# Fitting a nanobody to a Paraburkholderia helix-turn-helix protein

This site mixes two kinds of chemistry. Aliphatic side chains, which favor burial, lie among carboxylates and backbone groups that are costly to strip of water unless they find new partners. A binder has to accommodate both, across a surface of helices and short loops.

The target is a helix-turn-helix domain-containing protein from Paraburkholderia: MGIGDRLKEERVRLGYTQPDFAALVGASKSSLIRWEAGTKSPDIAHLAEWSTVGLDVLYVATGTRSQPLESTLTKEEEVLLDNYRHSAPEDQAVVRRTASAVAKPRKRSSAA

The starting binder is a 112-residue nanobody: EVQLVESGGGLVQAGGSLRLSCVASGITIRNAPMAWYRQPPGNERDWVATITPSRTSYADSVKGRFTVSRDNAKNTLYLQMNSLEPEDTATYYCWDFRRRIWGQGTLVTVSS

Folding the sequences together gives this model.
């Protein structure tokens, strides 16, 4: 299984059509078809852009999957964390201060 | 609640200009891969432009006339449309690739 096959596998796993997956990186559908067929390869910059939507770059490049972290977060917690990570450093500091300011101790058994 | 709300559409004569806005709520668009699509009357939704942290890209039909940008402070994606042609008549949608959400769309009508 080559790079192109693994690229297609990741696109399908992520649920994108070929046109939309190509559009994410500013490529034509025809370019993506050739990349998935293995007659050409995408640039590293393309892989980096797709990684922002969850493409496993290590897997596409090498065939070895990255170790995923299992999430125990609620959907609301996932959105909160994502917004925090993509905020400017000064806004991140505001979020941290706000969280600390409103935090109240739970009973001892839930605080352990 | 995560929402994308487009505005700025309207009726414009050929050769004119419009700026579309897409305001995000409940998430940050900072560093998110985002796009504009359009759906001409009676046709499928077509890709127009993509913005990522590293670059912007455009469909050939709009290259040189349209510019995608974002204002992180306002959490807003823009599409500047210049030298409009009747073929640009469509409902324009913004799209968040990572969250896989659409806005409701804003109608642009270009009269000859």
């Amino acid at each position: 299984m080559g790079i192109g096959d693994r690229l297609k596998e990741e696109r399908v796993r992520l649920g994108y059509t070929q046109p939309d997956f190509a559009a994410l990186v500013g490529a034509s559908k025809s370019s993506l078809i050739r990349w998935e067929a293995g007659t050409k390869s995408p640039d590293i910059a393309h892989l980096a852009e797709w990684s922002t939507v969850g493409l496993d770059v290590l897997y596409v490049a090498t065939g070895t999957r990255s170790q995923p972290l299992e999430s125990t977060l609620t959907k609301e917690e996932e959105v909160l964390l994502d917004n925090y990570r993509h905020s400017a450093p000064e806004d991140q500091a505001v979020v941290r201060r706000t969280a600390s300011a409103v935090a109240k101790p739970r009973k001892r058994s839930s605080a352990a | 609640e995560v929402q994308l709300v487009e505005s700025g559409g309207g009726l414009v004569q050929a050769g004119g200009s419009l700026r579309l806005s897409c305001v995000a709520s409940g998430i940050t668009i900072r560093n998110a891969p985002m796009a504009w699509y359009r759906q001409p009357p009676g046709n499928e939704r077509d890709w127009v432009a993509t913005i990522t942290p590293s670059r912007t890209s455009y469909a050939d039909s709009v290259k040189g006339r349209f510019t995608v940008s974002r204002d992180n402070a306002k959490n807003t994606l823009y599409l500047q449309m210049n030298s409009l042609e009747p073929e640009d008549t469509a409902t324009y949608y913004c799209w968040d690739f990572r969250r896989r959400i659409w806005g409701q769309g804003t109608l642009v009508t270009v009269s000859s």

Numbering is sequential along each chain and follows no antibody scheme. All structures and binding effects here are computed, and none has been tested at the bench. Each variant makes one swap in the parent, meaning the best design so far.

## 1. p.Arg30His

With p.Arg30His in CDR1, the modelled complex seems about as tightly bound as before. Arginine rests against target His86, whereas histidine only grazes His86 and Ser87, and binder Thr28 also loses its packing on that target histidine. These contacts appear to be worth little, and the parent stays.

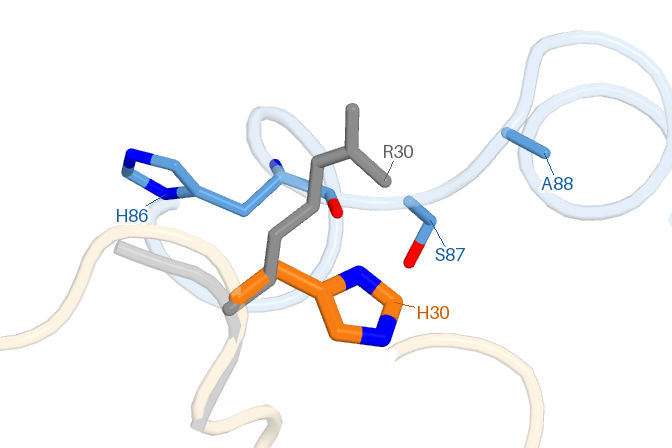
The p.Arg30His swap, with the old side chain in gray, the new one in orange, and target His86, Ser87 and Ala88 in blue. These views use one predicted model apiece and draw its polar contacts as dashes; only those that persist from model to model count as bonds in the text.

## 2. p.Arg100Gln

Think of p.Arg100Gln in CDR3 as a predicted upgrade to binding. Arginine hydrogen-bonds to the backbone of target Leu14 and Gly15 and lies against Gly15 and Tyr16. Glutamine keeps the Leu14 bond and the Tyr16 packing but lets go of Gly15, while binder Asn31 loses its contact with target His86.

Lost contacts do not explain a gain, though a neutral amide may be cheaper to desolvate than an arginine with no salt bridge to the target. The swap is carried forward.

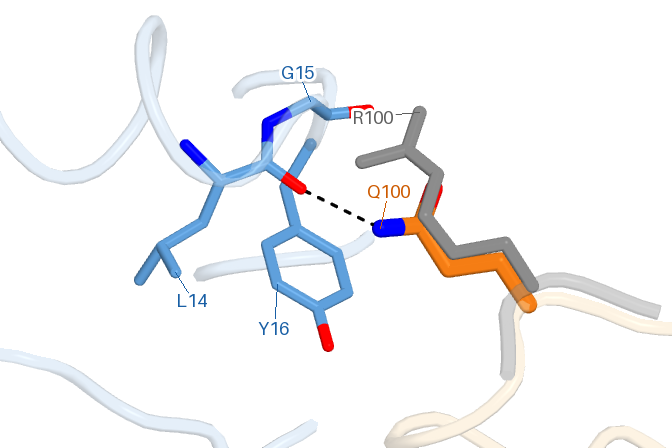
The p.Arg100Gln swap beside target Leu14, Gly15 and Tyr16.

## 3. p.Arg30Ser

Once p.Arg30Ser is introduced, the nanobody is expected to bind neither more tightly nor more weakly. In this parent, Arg30 has no persistent contact with the target, and serine makes none either, so there seems little to lose. Arginine stays.

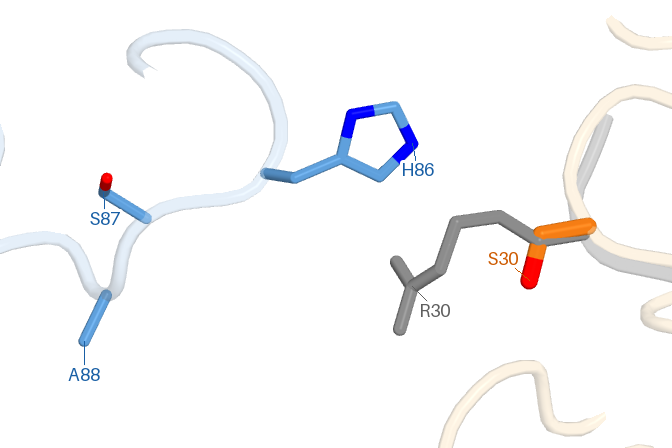
The p.Arg30Ser swap with target His86, Ser87 and Ala88.

## 4. p.Ser57Tyr

Following p.Ser57Tyr in CDR2, predicted binding is enhanced. Serine only brushes target Ala23 and Gly26. Tyrosine lies against target Val25, Gly26 and Glu49 and hydrogen-bonds to the glutamate.

A ring tipped with a hydroxyl plausibly suits this mixed surface, covering it while giving the carboxylate a partner. That apparently outweighs the loss of binder Arg55's hydrogen bond to the target Val25 backbone. Tyr57 joins the parent.

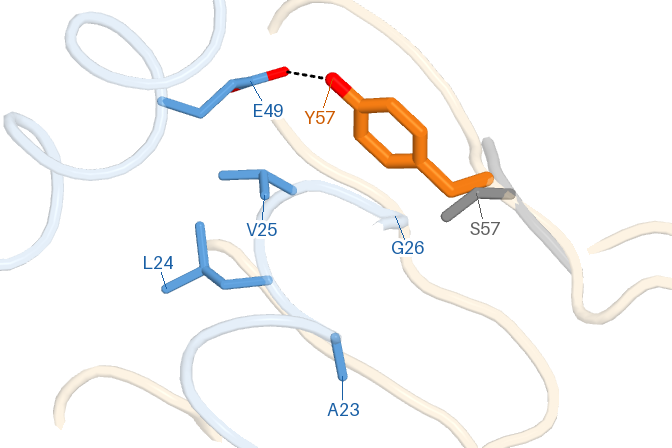
The p.Ser57Tyr swap with target Ala23 through Gly26 and Glu49.

## 5. p.Thr52Ile

Compared with the parent, p.Thr52Ile in CDR2 is predicted to preserve affinity. Threonine both touches and hydrogen-bonds to target Glu49. Isoleucine keeps only the packing, and binder Ser54 loses its bond to the same glutamate. Either these bonds contribute little overall or the added nonpolar bulk compensates. The parent keeps threonine.

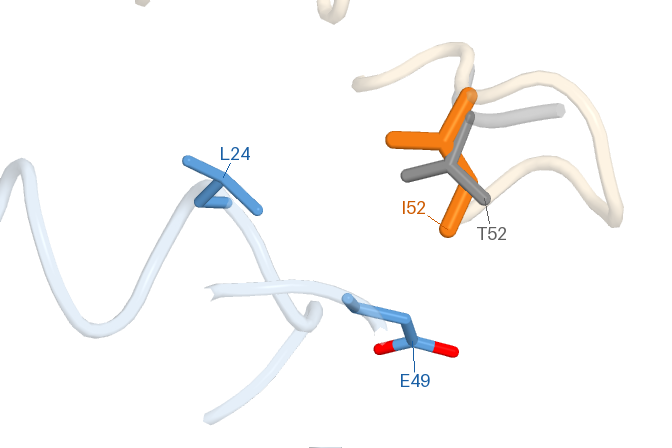
The p.Thr52Ile swap beside target Leu24 and Glu49.

## 6. p.Thr50Ile

What p.Thr50Ile in CDR2 produces is far weaker predicted binding. Threonine hydrogen-bonds to the backbone of target Ala23 and sits against Leu24. With isoleucine, the nanobody cannot be placed reliably on the target, so there are no new contacts to read. Losing the hydroxyl, adding bulk in a close fit, or both could be responsible. The swap is dropped.

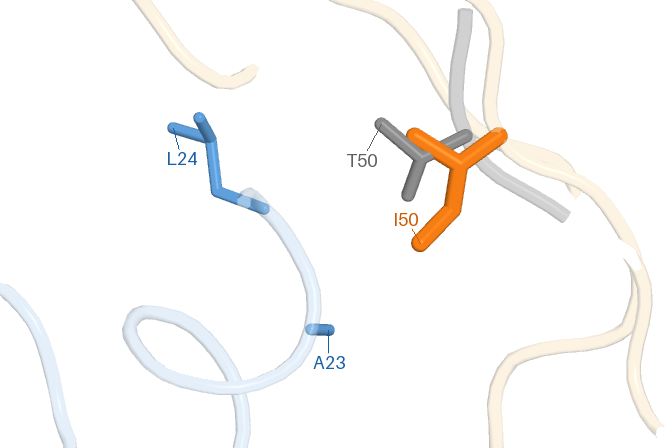
The p.Thr50Ile swap with target Ala23 and Leu24.

## 7. p.Arg99Asn

With p.Arg99Asn in CDR3, the computed complex seems about as tightly bound as the parent's. Arginine's salt bridge to target Asp82 disappears, and asparagine finds no lasting partner. Ion pairs often do little more than repay their desolvation cost, which may be the case here. Arg99 remains.

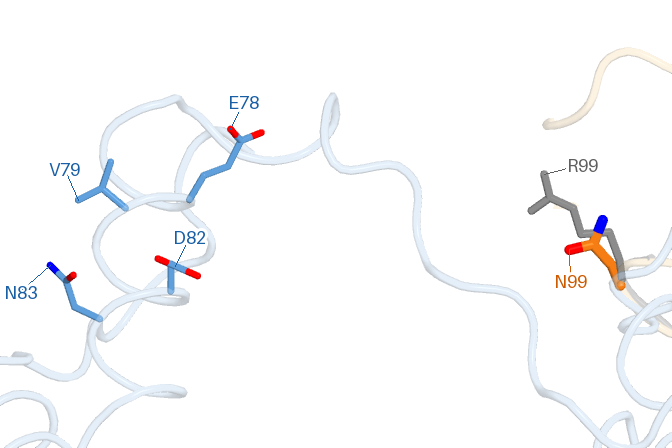
The p.Arg99Asn swap with target Glu78, Val79, Asp82 and Asn83.

## 8. p.Thr28Arg

Think of p.Thr28Arg in CDR1 as neutral for predicted binding. In this parent, threonine only skims target Asn83 and His86. Arginine packs against Asn83 and hydrogen-bonds to it through its own backbone, while binder Arg30 picks up target Ser87. The added contacts bring no evident benefit, and the swap is not kept.

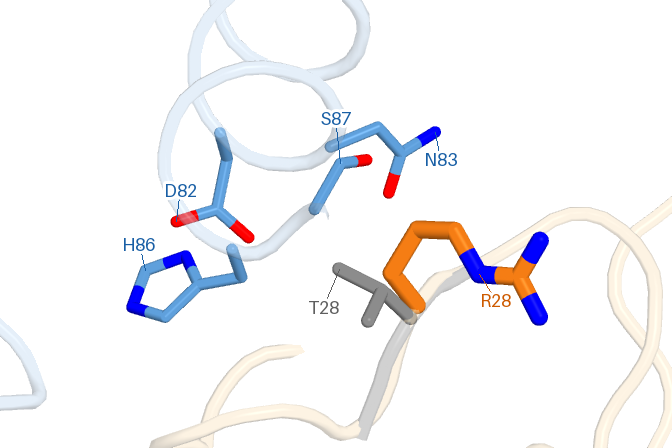
The p.Thr28Arg swap with target Asp82, Asn83, His86 and Ser87.

## 9. p.Ser54Thr

Once p.Ser54Thr is introduced in CDR2, the nanobody is modelled as neither a tighter nor a weaker binder. Both residues hydrogen-bond to target Glu49, and the extra methyl finds nothing new to touch. The parent is unchanged.

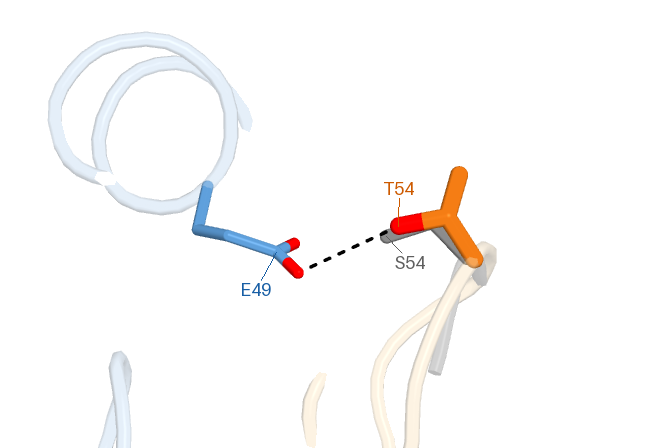
The p.Ser54Thr swap beside target Glu49.

## 10. p.Phe97Val

Following p.Phe97Val in CDR3, predicted binding is sharply reduced. Phenylalanine covers target Ala23 and Leu24, while its backbone hydrogen-bonds to target Tyr16. The valine variant yields no trustworthy arrangement of the complex. A short, branched side chain probably cannot fill the space the ring occupies. Phe97 stays.

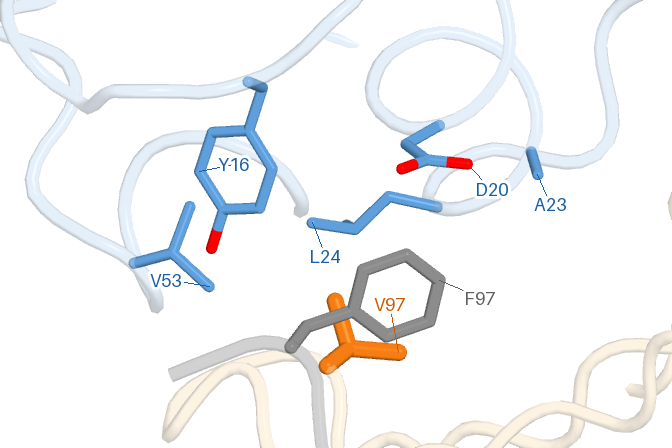
The p.Phe97Val swap with target Tyr16, Asp20, Ala23, Leu24 and Val53.

## 11. p.Arg98Lys

Relative to the parent, p.Arg98Lys in CDR3 is predicted to leave affinity about the same. Here arginine hydrogen-bonds to the backbone of target Thr52. Lysine makes only glancing contact with target Tyr16, Thr52 and Val53, and the nanobody shifts on the site. The bond looks dispensable, although the shift complicates that reading. Arginine is retained.

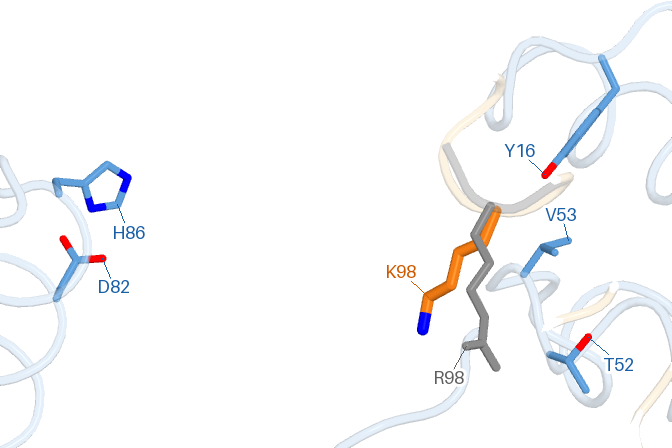
The p.Arg98Lys swap with target Tyr16, Thr52, Val53, Asp82 and His86.

## 12. p.Ser54Phe

What p.Ser54Phe produces in the model is tighter binding. Serine's hydrogen bond to target Glu49 gives way to a ring lying across target Ala48, Glu49 and Thr52. Binder Pro53 also gains contact with target Thr52.

Since threonine kept the bond and changed nothing, the likely advantage is broader coverage of this helix, where even polar residues offer methyl and methylene groups to pack against. Phe54 is carried forward.

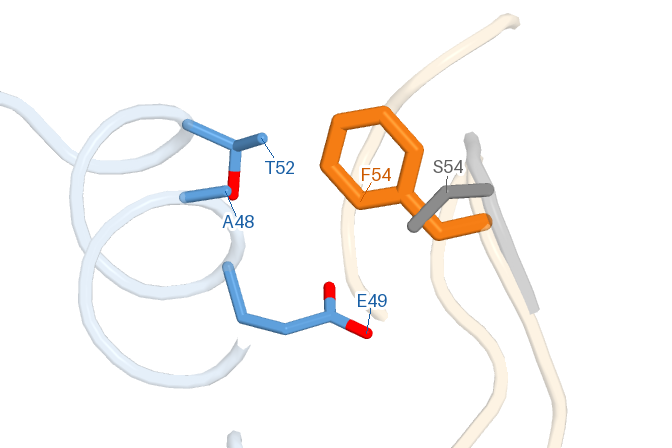
The p.Ser54Phe swap beside target Ala48, Glu49 and Thr52.

## 13. p.Thr28Ser

With p.Thr28Ser, the modelled complex seems to hold about as tightly. In the current parent, threonine packs against target Asn83 and bonds to it through the binder backbone. Serine merely brushes target His86 and Ser87. As with arginine here, changing the Asn83 contact appears to matter little. Thr28 stays.

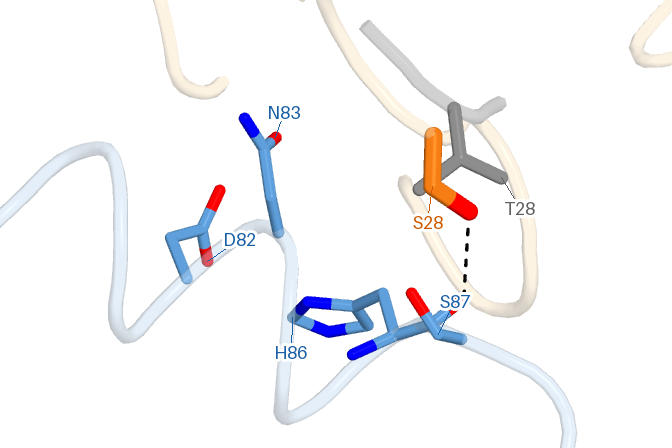
The p.Thr28Ser swap with target Asp82, Asn83, His86 and Ser87.

## 14. p.Arg30Tyr

Think of p.Arg30Tyr as a neutral swap for expected binding. Arginine now leans on target His86, and tyrosine extends that contact to Ser87 and Ala88. Covering more of this stretch apparently earns nothing, so the parent stands.

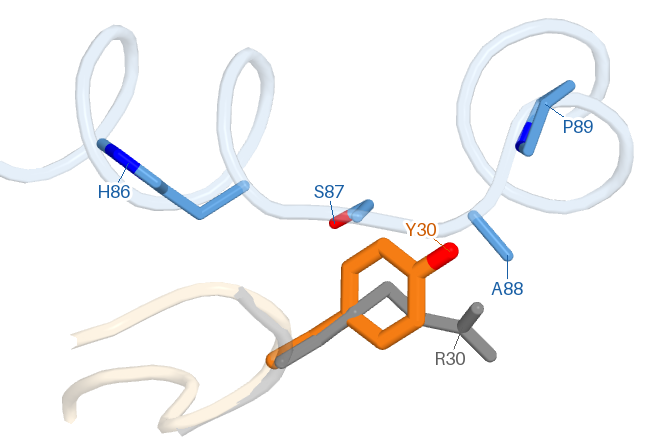
The p.Arg30Tyr swap with target His86 through Pro89.

## 15. p.Thr52Arg

Once p.Thr52Arg is introduced, the nanobody is predicted to become a far weaker binder. Threonine packs against and hydrogen-bonds to target Glu49. Arginine keeps the packing, forms a salt bridge there, and hydrogen-bonds to target Thr52 and the backbone of target Leu24 and Glu49.

Its neighbors lose out, however: binder Pro33 and Pro53 come off target Thr52, and binder Thr50 comes off target Leu24. Given that isoleucine was tolerated in an earlier parent, the long, charged side chain probably disrupts packing worth more than its new bonds. The swap is dropped.

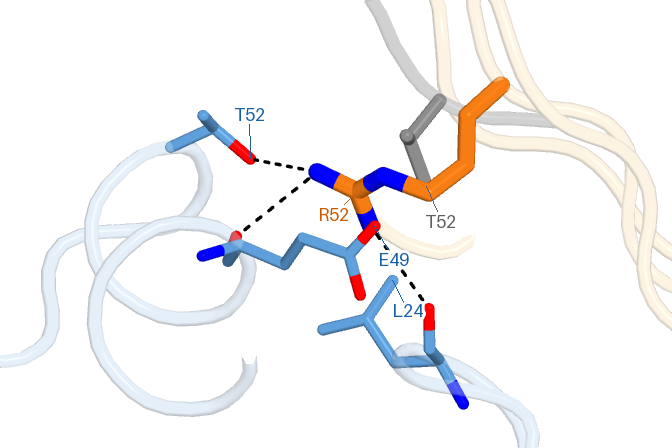
The binder's p.Thr52Arg swap with target Leu24, Glu49 and Thr52.

## 16. p.Phe97His

Following p.Phe97His, computed binding is greatly reduced. Histidine retains the backbone bond to target Tyr16 and the packing against Leu24, but loses Ala23. New contacts from binder Arg30, Pro33 and Arg98, to target Ser87, Val53 and His86 respectively, do not compensate.

Valine is nonpolar but small, and histidine is aromatic but polar, so together they suggest that this position needs both size and hydrophobicity. Phe97 remains.

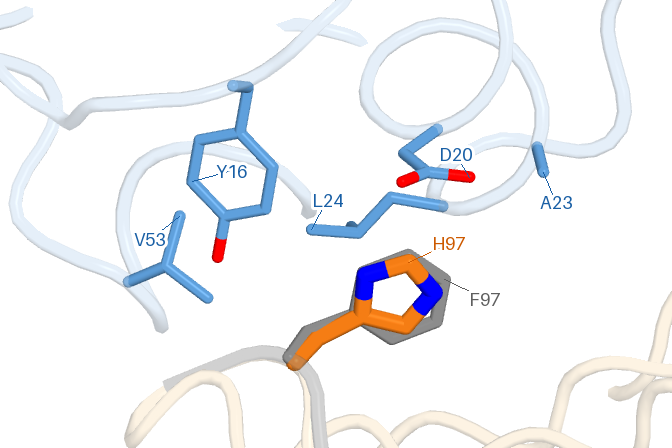
The p.Phe97His swap with target Tyr16, Asp20, Ala23, Leu24 and Val53.

## 17. p.Arg30Ser

Compared with the current parent, p.Arg30Ser is again predicted to preserve affinity. This time arginine has a contact with target His86 to lose, and serine offers no stable replacement, which suggests that the contact is expendable. The swap is not kept.

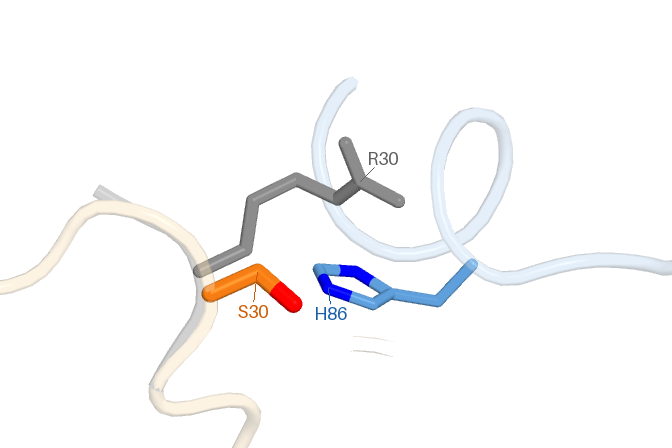
The p.Arg30Ser swap with target His86.

## 18. p.Arg30Lys

What p.Arg30Lys produces is essentially unaltered predicted binding. Lysine keeps the positive charge but loses arginine's steady contact with target His86, and it fares much as serine does. The parent stays.

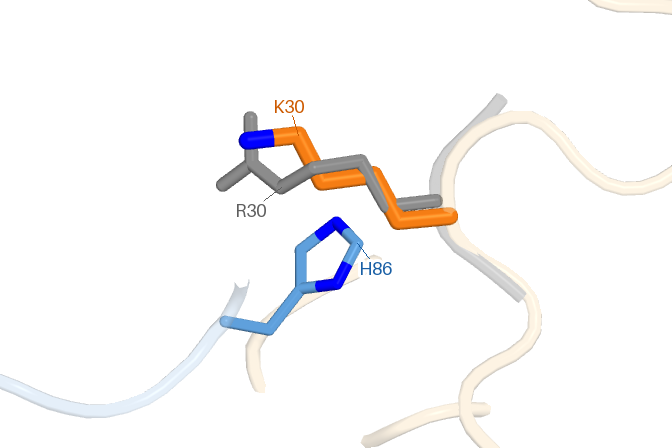
The p.Arg30Lys swap with target His86.

## The resulting design

The best design carries p.Ser54Phe, p.Ser57Tyr and p.Arg100Gln. It is predicted to bind far better than the starting nanobody, and its interface is modelled with confidence.

Its sequence is: EVQLVESGGGLVQAGGSLRLSCVASGITIRNAPMAWYRQPPGNERDWVATITPFRTYYADSVKGRFTVSRDNAKNTLYLQMNSLEPEDTATYYCWDFRRQIWGQGTLVTVSS

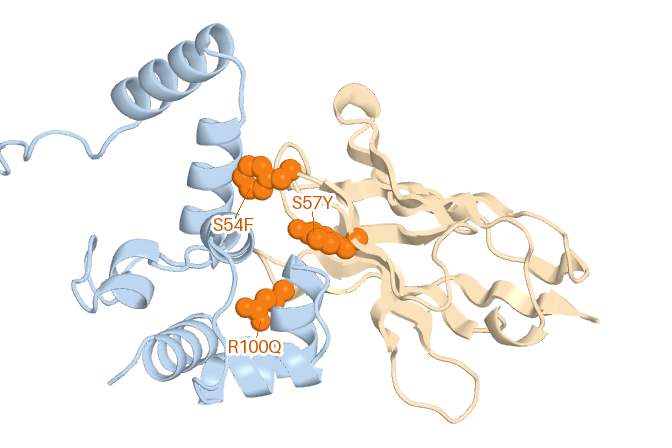
The whole final complex, with the target in pale blue, the binder in pale orange, and side chains that differ from the start as orange spheres.

## What this target wants

The predictions favor close coverage of target Ala23 and Leu24. Binder position 97 does best with the large nonpolar ring of phenylalanine, and position 50 with a compact threonine that can bond to the target backbone, though only isoleucine was tried against it. Framework Tyr37 bonds to target Asp20, and framework Trp47 covers target Ala23 and Gly26, but neither was varied.

Around target Glu49, the models favor aromatic side chains in CDR2: phenylalanine at 54 to lie along the helix, and tyrosine at 57 to combine packing with a hydrogen bond. Binder position 52 accepts a modest side chain, threonine or isoleucine. At binder position 100, neutral glutamine is preferred to arginine against target Leu14 and Tyr16.

Binder positions 28, 30, 98 and 99 tolerate the individual swaps tried but gain nothing from them. The changes the predictions argue against are a smaller or more polar residue at 97, a bulkier one lacking the hydroxyl at 50, and a long cation at 52, whose salt bridge comes at the expense of the surrounding packing.